Q: What is the target?

A: It is a bacterial GIY-YIG domain-containing protein, possibly just one domain of it. The site spans strand residues and the helical region at its C-terminus.

Q: The target sequence is MDKHYVYIVKCKDDSLYTGYAKNVEQRVAKHNKGLGAKYTKVRRPVVLVYQEVYETKSEALKREYQIKQYSRNKKLALIKEG

The starting binder, a nanobody, is QVQLQESGGGLVQAGGSLRLSCTASGRTSSIFSMGWFRQAPGKEREFVATVILINGYTDYADSVKGRFTISRDNAKNTVYLQMNSLKPEDTAVYYCAARPSEGPGSSYPYRYWGQGTQVTVSS

Computed backbone of the complex, before any changes:
């Protein structure tokens, strides 16, 4: 069964970036090589601070969208205690 | 399945220090992060500290920043909470908790919990 992840990285400027990946470690490495997203490229290095796992891509993408709508404080609460 | 066992609680005077330990057993490769929560009588359980096992990232409740330090020893499947400059308001049962890296369904926060260890800070 494929695993589907939603993750949050913290950027050099302390901003938070939410994404989707099948392999979070590889995706974070891609961000740090400047090959990930425009947002993270100019804010490297980034560090993984949160992830969730889902059985389907659809569930993960829905959650990614939901988390992207959260305020910074709500994302920080998620990172600390879920 | 993961089991968590806390140790190191006790009675200490204000201004003192204590180190809590939590050892994970079972399917420890399925743990993403471990952390500490605490609950005083009549209060809700509150977050204290967390560490992501793969990269060592840590975060703390504002009330303990600068006084408490979480650390990990991956070889022993253990996390520690070093508590310095203890205050009477730190008195609580301290629980170790773990977030899975795998499992059914959605965003479960801390899925595994220890039985807790009592910390009592006297004035």
């Amino acid at each position: 069964m494929d695993k589907h992840y939603v993750y949050i990285v913290k950027c050099k400027d302390d901003s938070l970036y939410t994404g989707y990946a099948k392999n979070v470690e590889q995706r974070v490495a891609k961000h740090n090589k400047g090959l990930g997203a425009k947002y993270t490229k100019v804010r490297r290095p980034v560090v993984l601070v949160y992830q969730e796992v889902y059985e389907t891509k659809s569930e993960a993408l829905k959650r990614e969208y939901q988390i992207k709508q959260y305020s910074r404080n709500k994302k920080l609460a998620l990172i600390k205690e879920g | 399945q993961v089991q968590l066992q806390e140790s190191g609680g006790g009675l200490v005077q204000a201004g003192g220090s204590l180190r809590l330990s939590c050892t994970a057993s079972g399917r420890t490769s399925s743990i993403f992060s471990m952390g500490w929560f605490r609950q005083a009588p009549g209060k809700e359980r509150e977050f204290v500290a967390t560490v992501i096992l793969i990269n060592g990232y840590t975060d703390y409740a504002d009330s303990v920043k600068g006084r408490f330090t979480i650390s990990r020893d991956n070889a022993k499947n253990t996390v520690y909470l070093q508590m310095n400059s203890l205050k009477p308001e730190d008195t609580a049962v301290y629980y170790c908790a773990a977030r899975p890296s795998e499992g059914p369904g959605s965003s479960y926060p801390y899925r595994y919990w220890g039985q807790g260890t009592q910390v009592t800070v006297s004035s």

How should I read the results?

A: All structures and binding effects here are predictions, not experimental observations. Numbering is sequential along each chain, not an antibody scheme. Each step makes substitutions in the binder and is compared with the template, the best design so far.

Q: What do F32->N and S101->A do?

A: In CDR1, F32 rests against target L48, Y50 and Q51, while S101 in CDR3 grazes target Y5, Q51 and V53. The pair is predicted to be severely damaging. No reliable binding pose emerges, perhaps because the aromatic ring is missing.

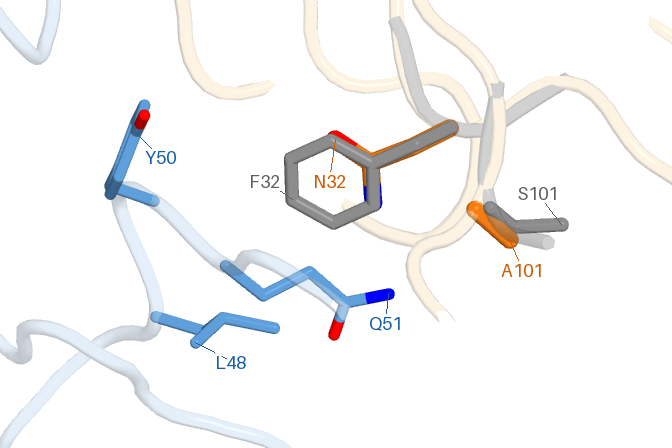
F32->N and S101->A overlaid on the earlier pose near target L48, Y50 and Q51, with old side chains gray, new ones orange and target residues blue. Dashes in these pictures mark polar contacts in a single prediction; the text goes by what most predictions agree on, which may be fewer bonds.

Q: And D59->Y, in CDR2?

A: D59 lies against target K80. The modelled interface deteriorates. Tyrosine adds contacts with target V49, L76 and I79, but these may not repay losing a negative charge beside the lysine.

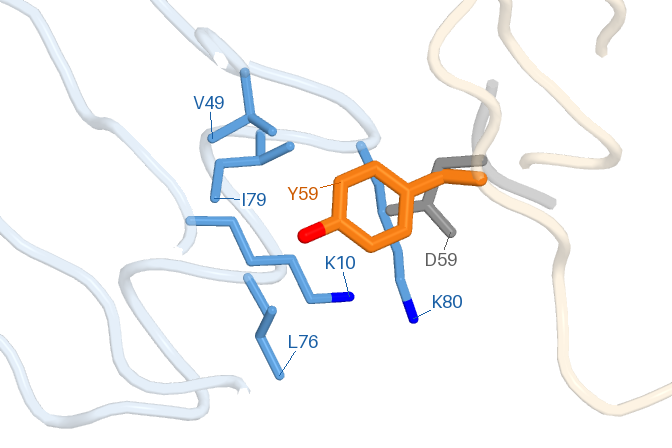
D59->Y with target V49, L76, I79 and K80.

Q: What about Y110->K, in CDR3?

A: Y110 hydrogen-bonds to the target's K80 backbone and leans on E81. Lysine is predicted to be tolerated, without displacing the template. It bonds to the target's G82 backbone instead, and the pose shifts, bringing CDR3 contacts with target E52 and V53 that may compensate.

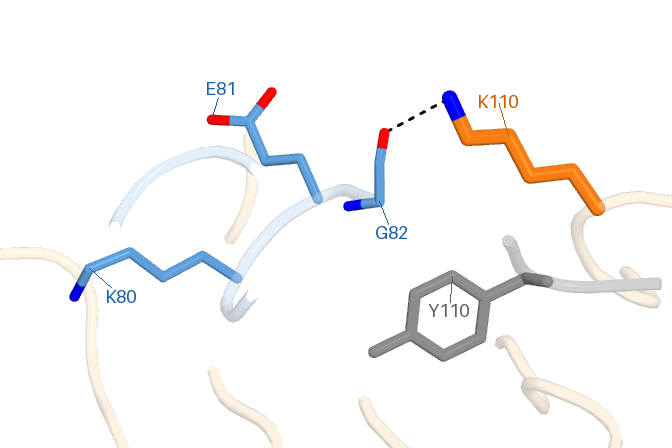
Y110->K with target K80, E81 and G82.

Q: Suppose E102->N accompanies Y110->W?

A: E102 forms a salt bridge with target K3, and Y110 meets target K80 and E81. The result is computed to be neutral, so the template stays. Tryptophan preserves tyrosine's contacts, while N102 loses the bridge, which seems dispensable.

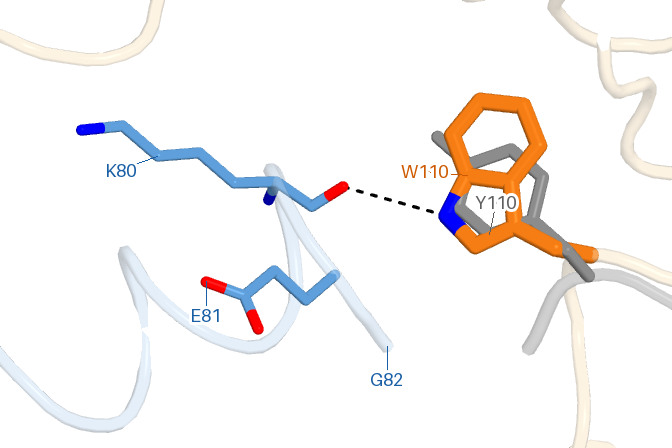
Y110->W with target K80, E81 and G82.

Q: And I54->S with Y110->W?

A: I54, in CDR2, touches target E25; Y110 again meets target K80 and E81. This is computed to be favorable and becomes the template. S54 has no lasting target contact, and W110 keeps the old ones. Removing a hydrophobic group from beside a charge might help, but neither substitution is isolated.

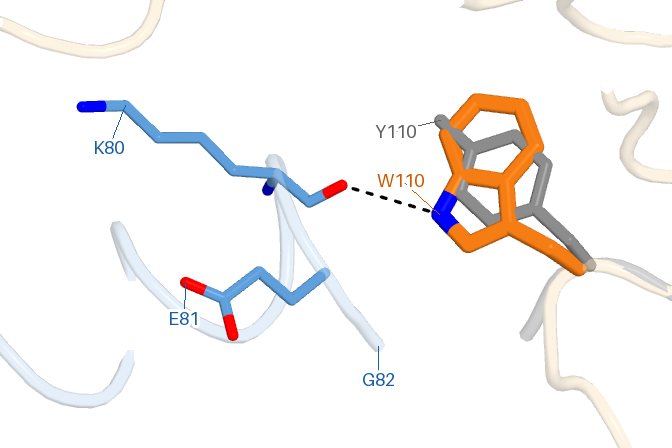
Y110->W beside target K80, E81 and G82.

Q: How do F32->N and S106->T fare?

A: F32 covers target L48, Y50 and Q51, and S106 brushes target Y54. The modelled interface deteriorates sharply. T106 still brushes Y54, but N32 retains only Q51, suggesting that lost hydrophobic packing matters.

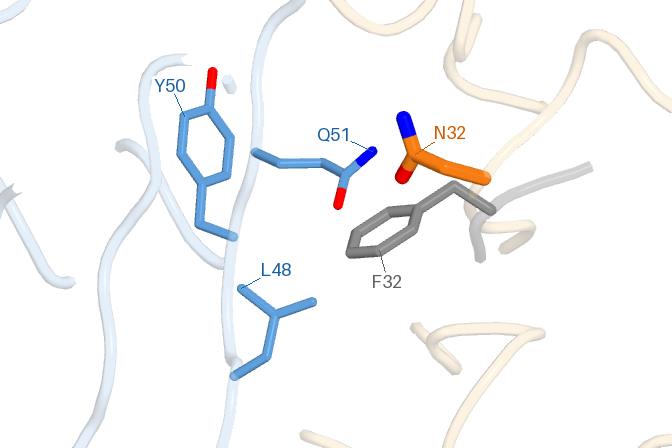
F32->N with target L48, Y50 and Q51.

Q: What happens with Y57->W, in CDR2?

A: Y57 hydrogen-bonds to target K10 and contacts V47 and V49. Tryptophan is predicted to be advantageous and joins the template. It gives up that bond but keeps both valines and reaches target I79, so a broader ring probably suits this hydrophobic patch.

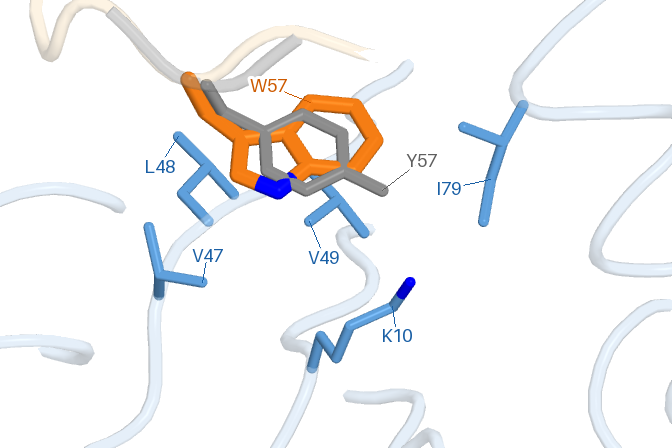
Y57->W with target K10, V47, V49 and I79.

Q: And S106->G?

A: S106 now sits against target Y54. Glycine is predicted to be tolerated, but is not retained. A backbone-to-backbone hydrogen bond with target V53 may offset the missing side chain.

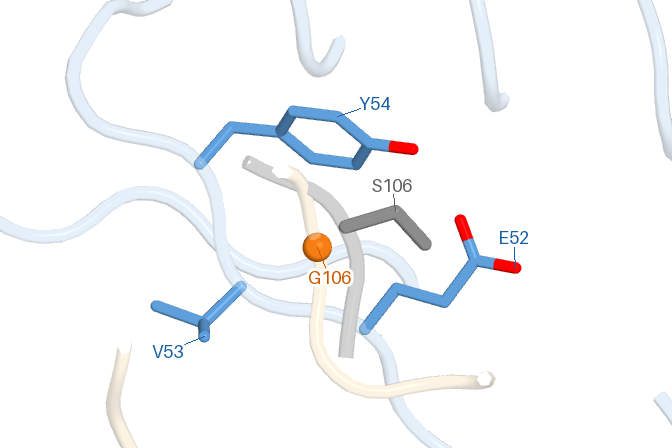
S106->G with target E52, V53 and Y54.

Q: What about N55->F with S107->N?

A: N55, in CDR2, hydrogen-bonds to the target's L48 backbone, while S107 skims target E52. The combination is computed to be highly unfavorable. The binder has no dependable placement. Phenylalanine's side chain cannot make that bond, a plausible but unisolated cause.

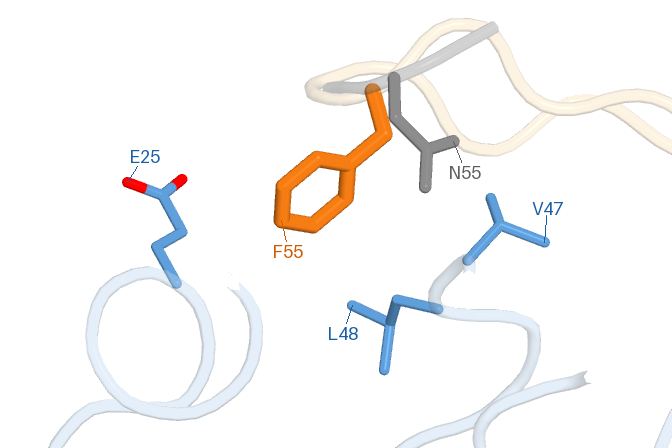
N55->F with target E25, V47 and L48.

Q: And F32->M alone?

A: F32 contacts target L48, Y50 and Q51. Methionine is predicted to be very damaging. It loses L48, suggesting that a flexible hydrophobic chain cannot replace the flat ring.

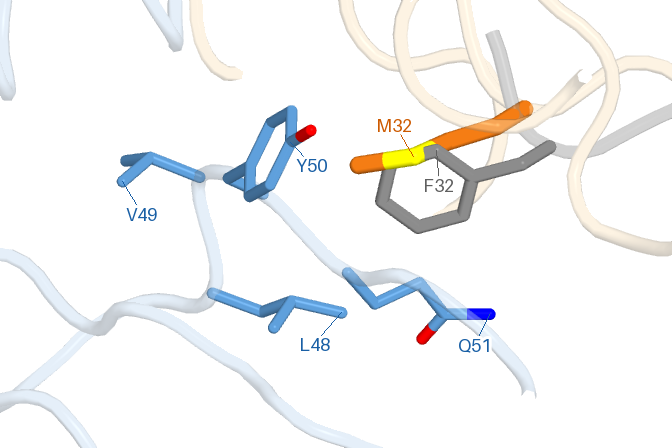
F32->M with target L48, V49, Y50 and Q51.

Q: How about S101->Y with S107->L?

A: S101 lightly meets target Y5, Q51 and V53, as S107 does target E52. Here the modelled interface deteriorates greatly. Y101 presses on target Q51, and L107 just reaches target G82. The added bulk may disturb the loop, though the contacts leave this unclear.

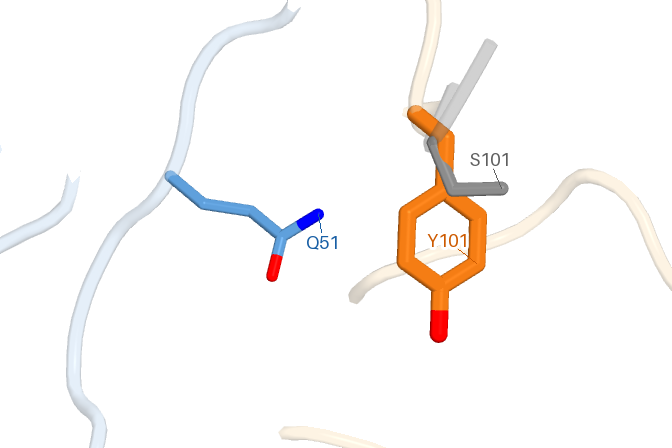
S101->Y with target Q51.

Q: What do S107->P and Y108->M do?

A: S107 skims target E52, and Y108 rests on it. Together they are computed to be favorable, and both enter the template. P107 lies against target L78 and G82, while M108 contacts target Y50 and E52 and makes a backbone hydrogen bond to Y50.

Binder S101 gains a backbone bond to target Q51, and binder S106 bonds to target Y54 and R63, although the salt bridge to target K3 disappears. Proline's rigidity and methionine's flexibility may together seat CDR3 better.

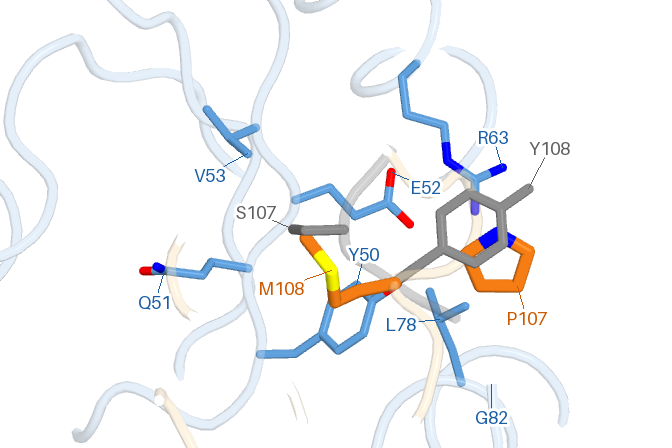
S107->P and Y108->M with target Y50, E52, L78 and G82.

Q: And D59->N with R99->K?

A: D59 touches target K80. R99, in CDR3, lies on target Y50 and hydrogen-bonds to the L78 and I79 backbone. The pair is predicted to be heavily damaging. Both replacements make only faint contact, and binder M108 loses its bond to target Y50. Lysine probably cannot reproduce arginine's forked hydrogen bonding, though the lost acid may also matter.

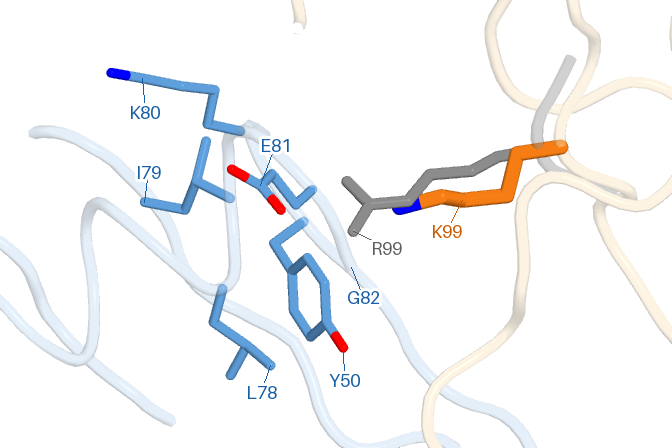
R99->K with target Y50, L78 and I79.

Q: What about F32->Y?

A: F32 now spans target L48, V49, Y50 and Q51. Tyrosine is computed to be strongly unfavorable. It keeps only Q51, and CDR3 loses contacts with target R63, L78 and G82. The site apparently fits phenylalanine too closely to accept a hydroxyl.

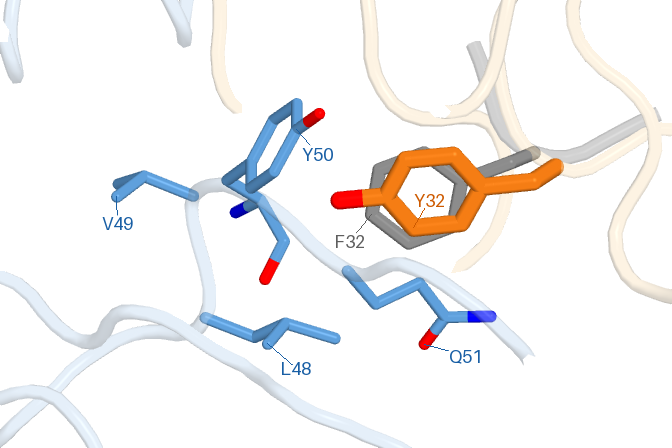
F32->Y with target L48, V49, Y50 and Q51.

Q: And S106->G with W110->Y?

A: S106 bonds to target Y54 and R63; W110 bonds to the target's K80 backbone and leans on E81. The modelled interface deteriorates markedly. Both positions keep only glancing contacts, and binder P107 leaves target L78 and G82. Glycine was tolerated before, but would now remove a serine that may hold the loop. Tyrosine's share is unresolved.

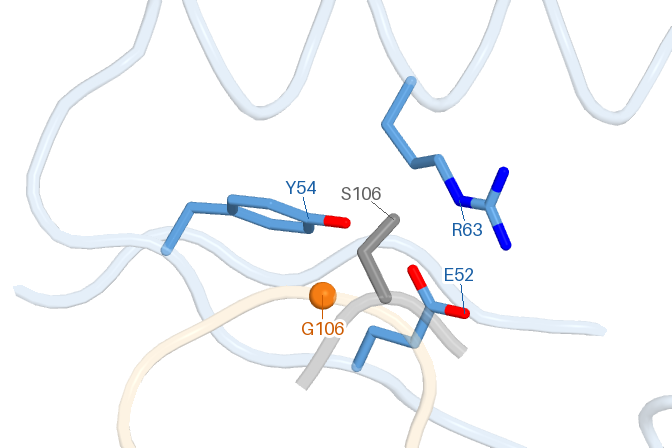
S106->G with target E52, Y54 and R63.

Q: How do S101->R and G105->R fare?

A: S101 makes a backbone bond to target Q51, and G105 grazes target E52 and Y54. This is computed to be unfavorable. R101 keeps the bond, R105 finds no stable partner, and binder E102 regains its bridge to target K3. These contacts do not explain the decline.

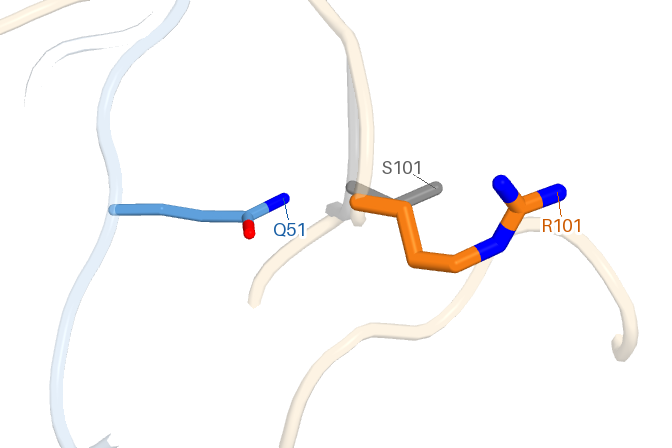
S101->R with target Q51.

Q: And I52->R with G103->A?

A: I52, in CDR2, rests on target V49, and G103 brushes target V53. The pair is predicted to be severely damaging. No trustworthy pose remains. A charge against the valine could be responsible, as could restricting the loop's glycine.

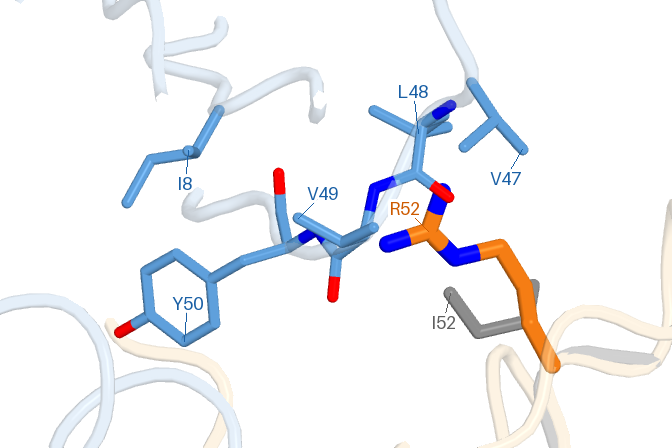
I52->R overlaid on the earlier pose near target V47, L48, V49 and Y50.

Q: Which design is best overall?

A: The template carrying I54->S, Y57->W, S107->P, Y108->M and Y110->W is predicted to be far better than the start, with a confidently modelled interface.

Its sequence is QVQLQESGGGLVQAGGSLRLSCTASGRTSSIFSMGWFRQAPGKEREFVATVILSNGWTDYADSVKGRFTISRDNAKNTVYLQMNSLKPEDTAVYYCAARPSEGPGSPMPWRYWGQGTQVTVSS

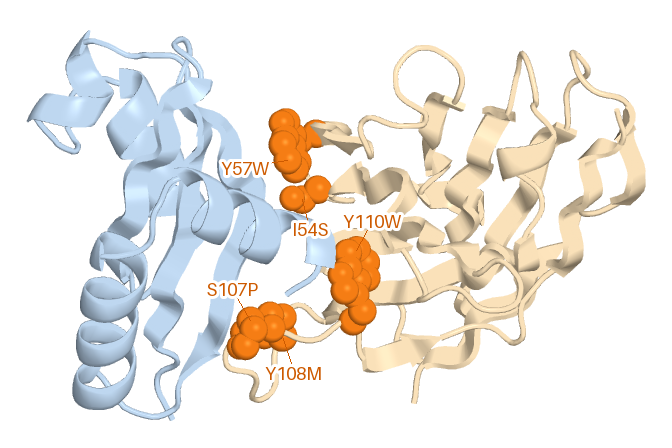
The final complex, with the target pale blue, the binder pale orange and substituted side chains as orange spheres.

Q: What does this target want from a binder?

A: The predictions favor hydrophobic cover over the target's V47 to Q51 stretch, especially binder F32 and W57, supported by I52. They favor hydrogen bonds to the target backbone from binder N55, R99 and W110, with D59 and framework F47 beside target K80. In CDR3, they favor P107 and M108 together, with small S101 and S106 bonding to target Q51, Y54 and R63, although much of this evidence comes from paired substitutions.

They argue against replacing binder F32, even conservatively, and against tyrosine at 59. More tentatively, they discourage charge at 52, bulk at 101 and losing the hydrogen bonds at 55 and 99.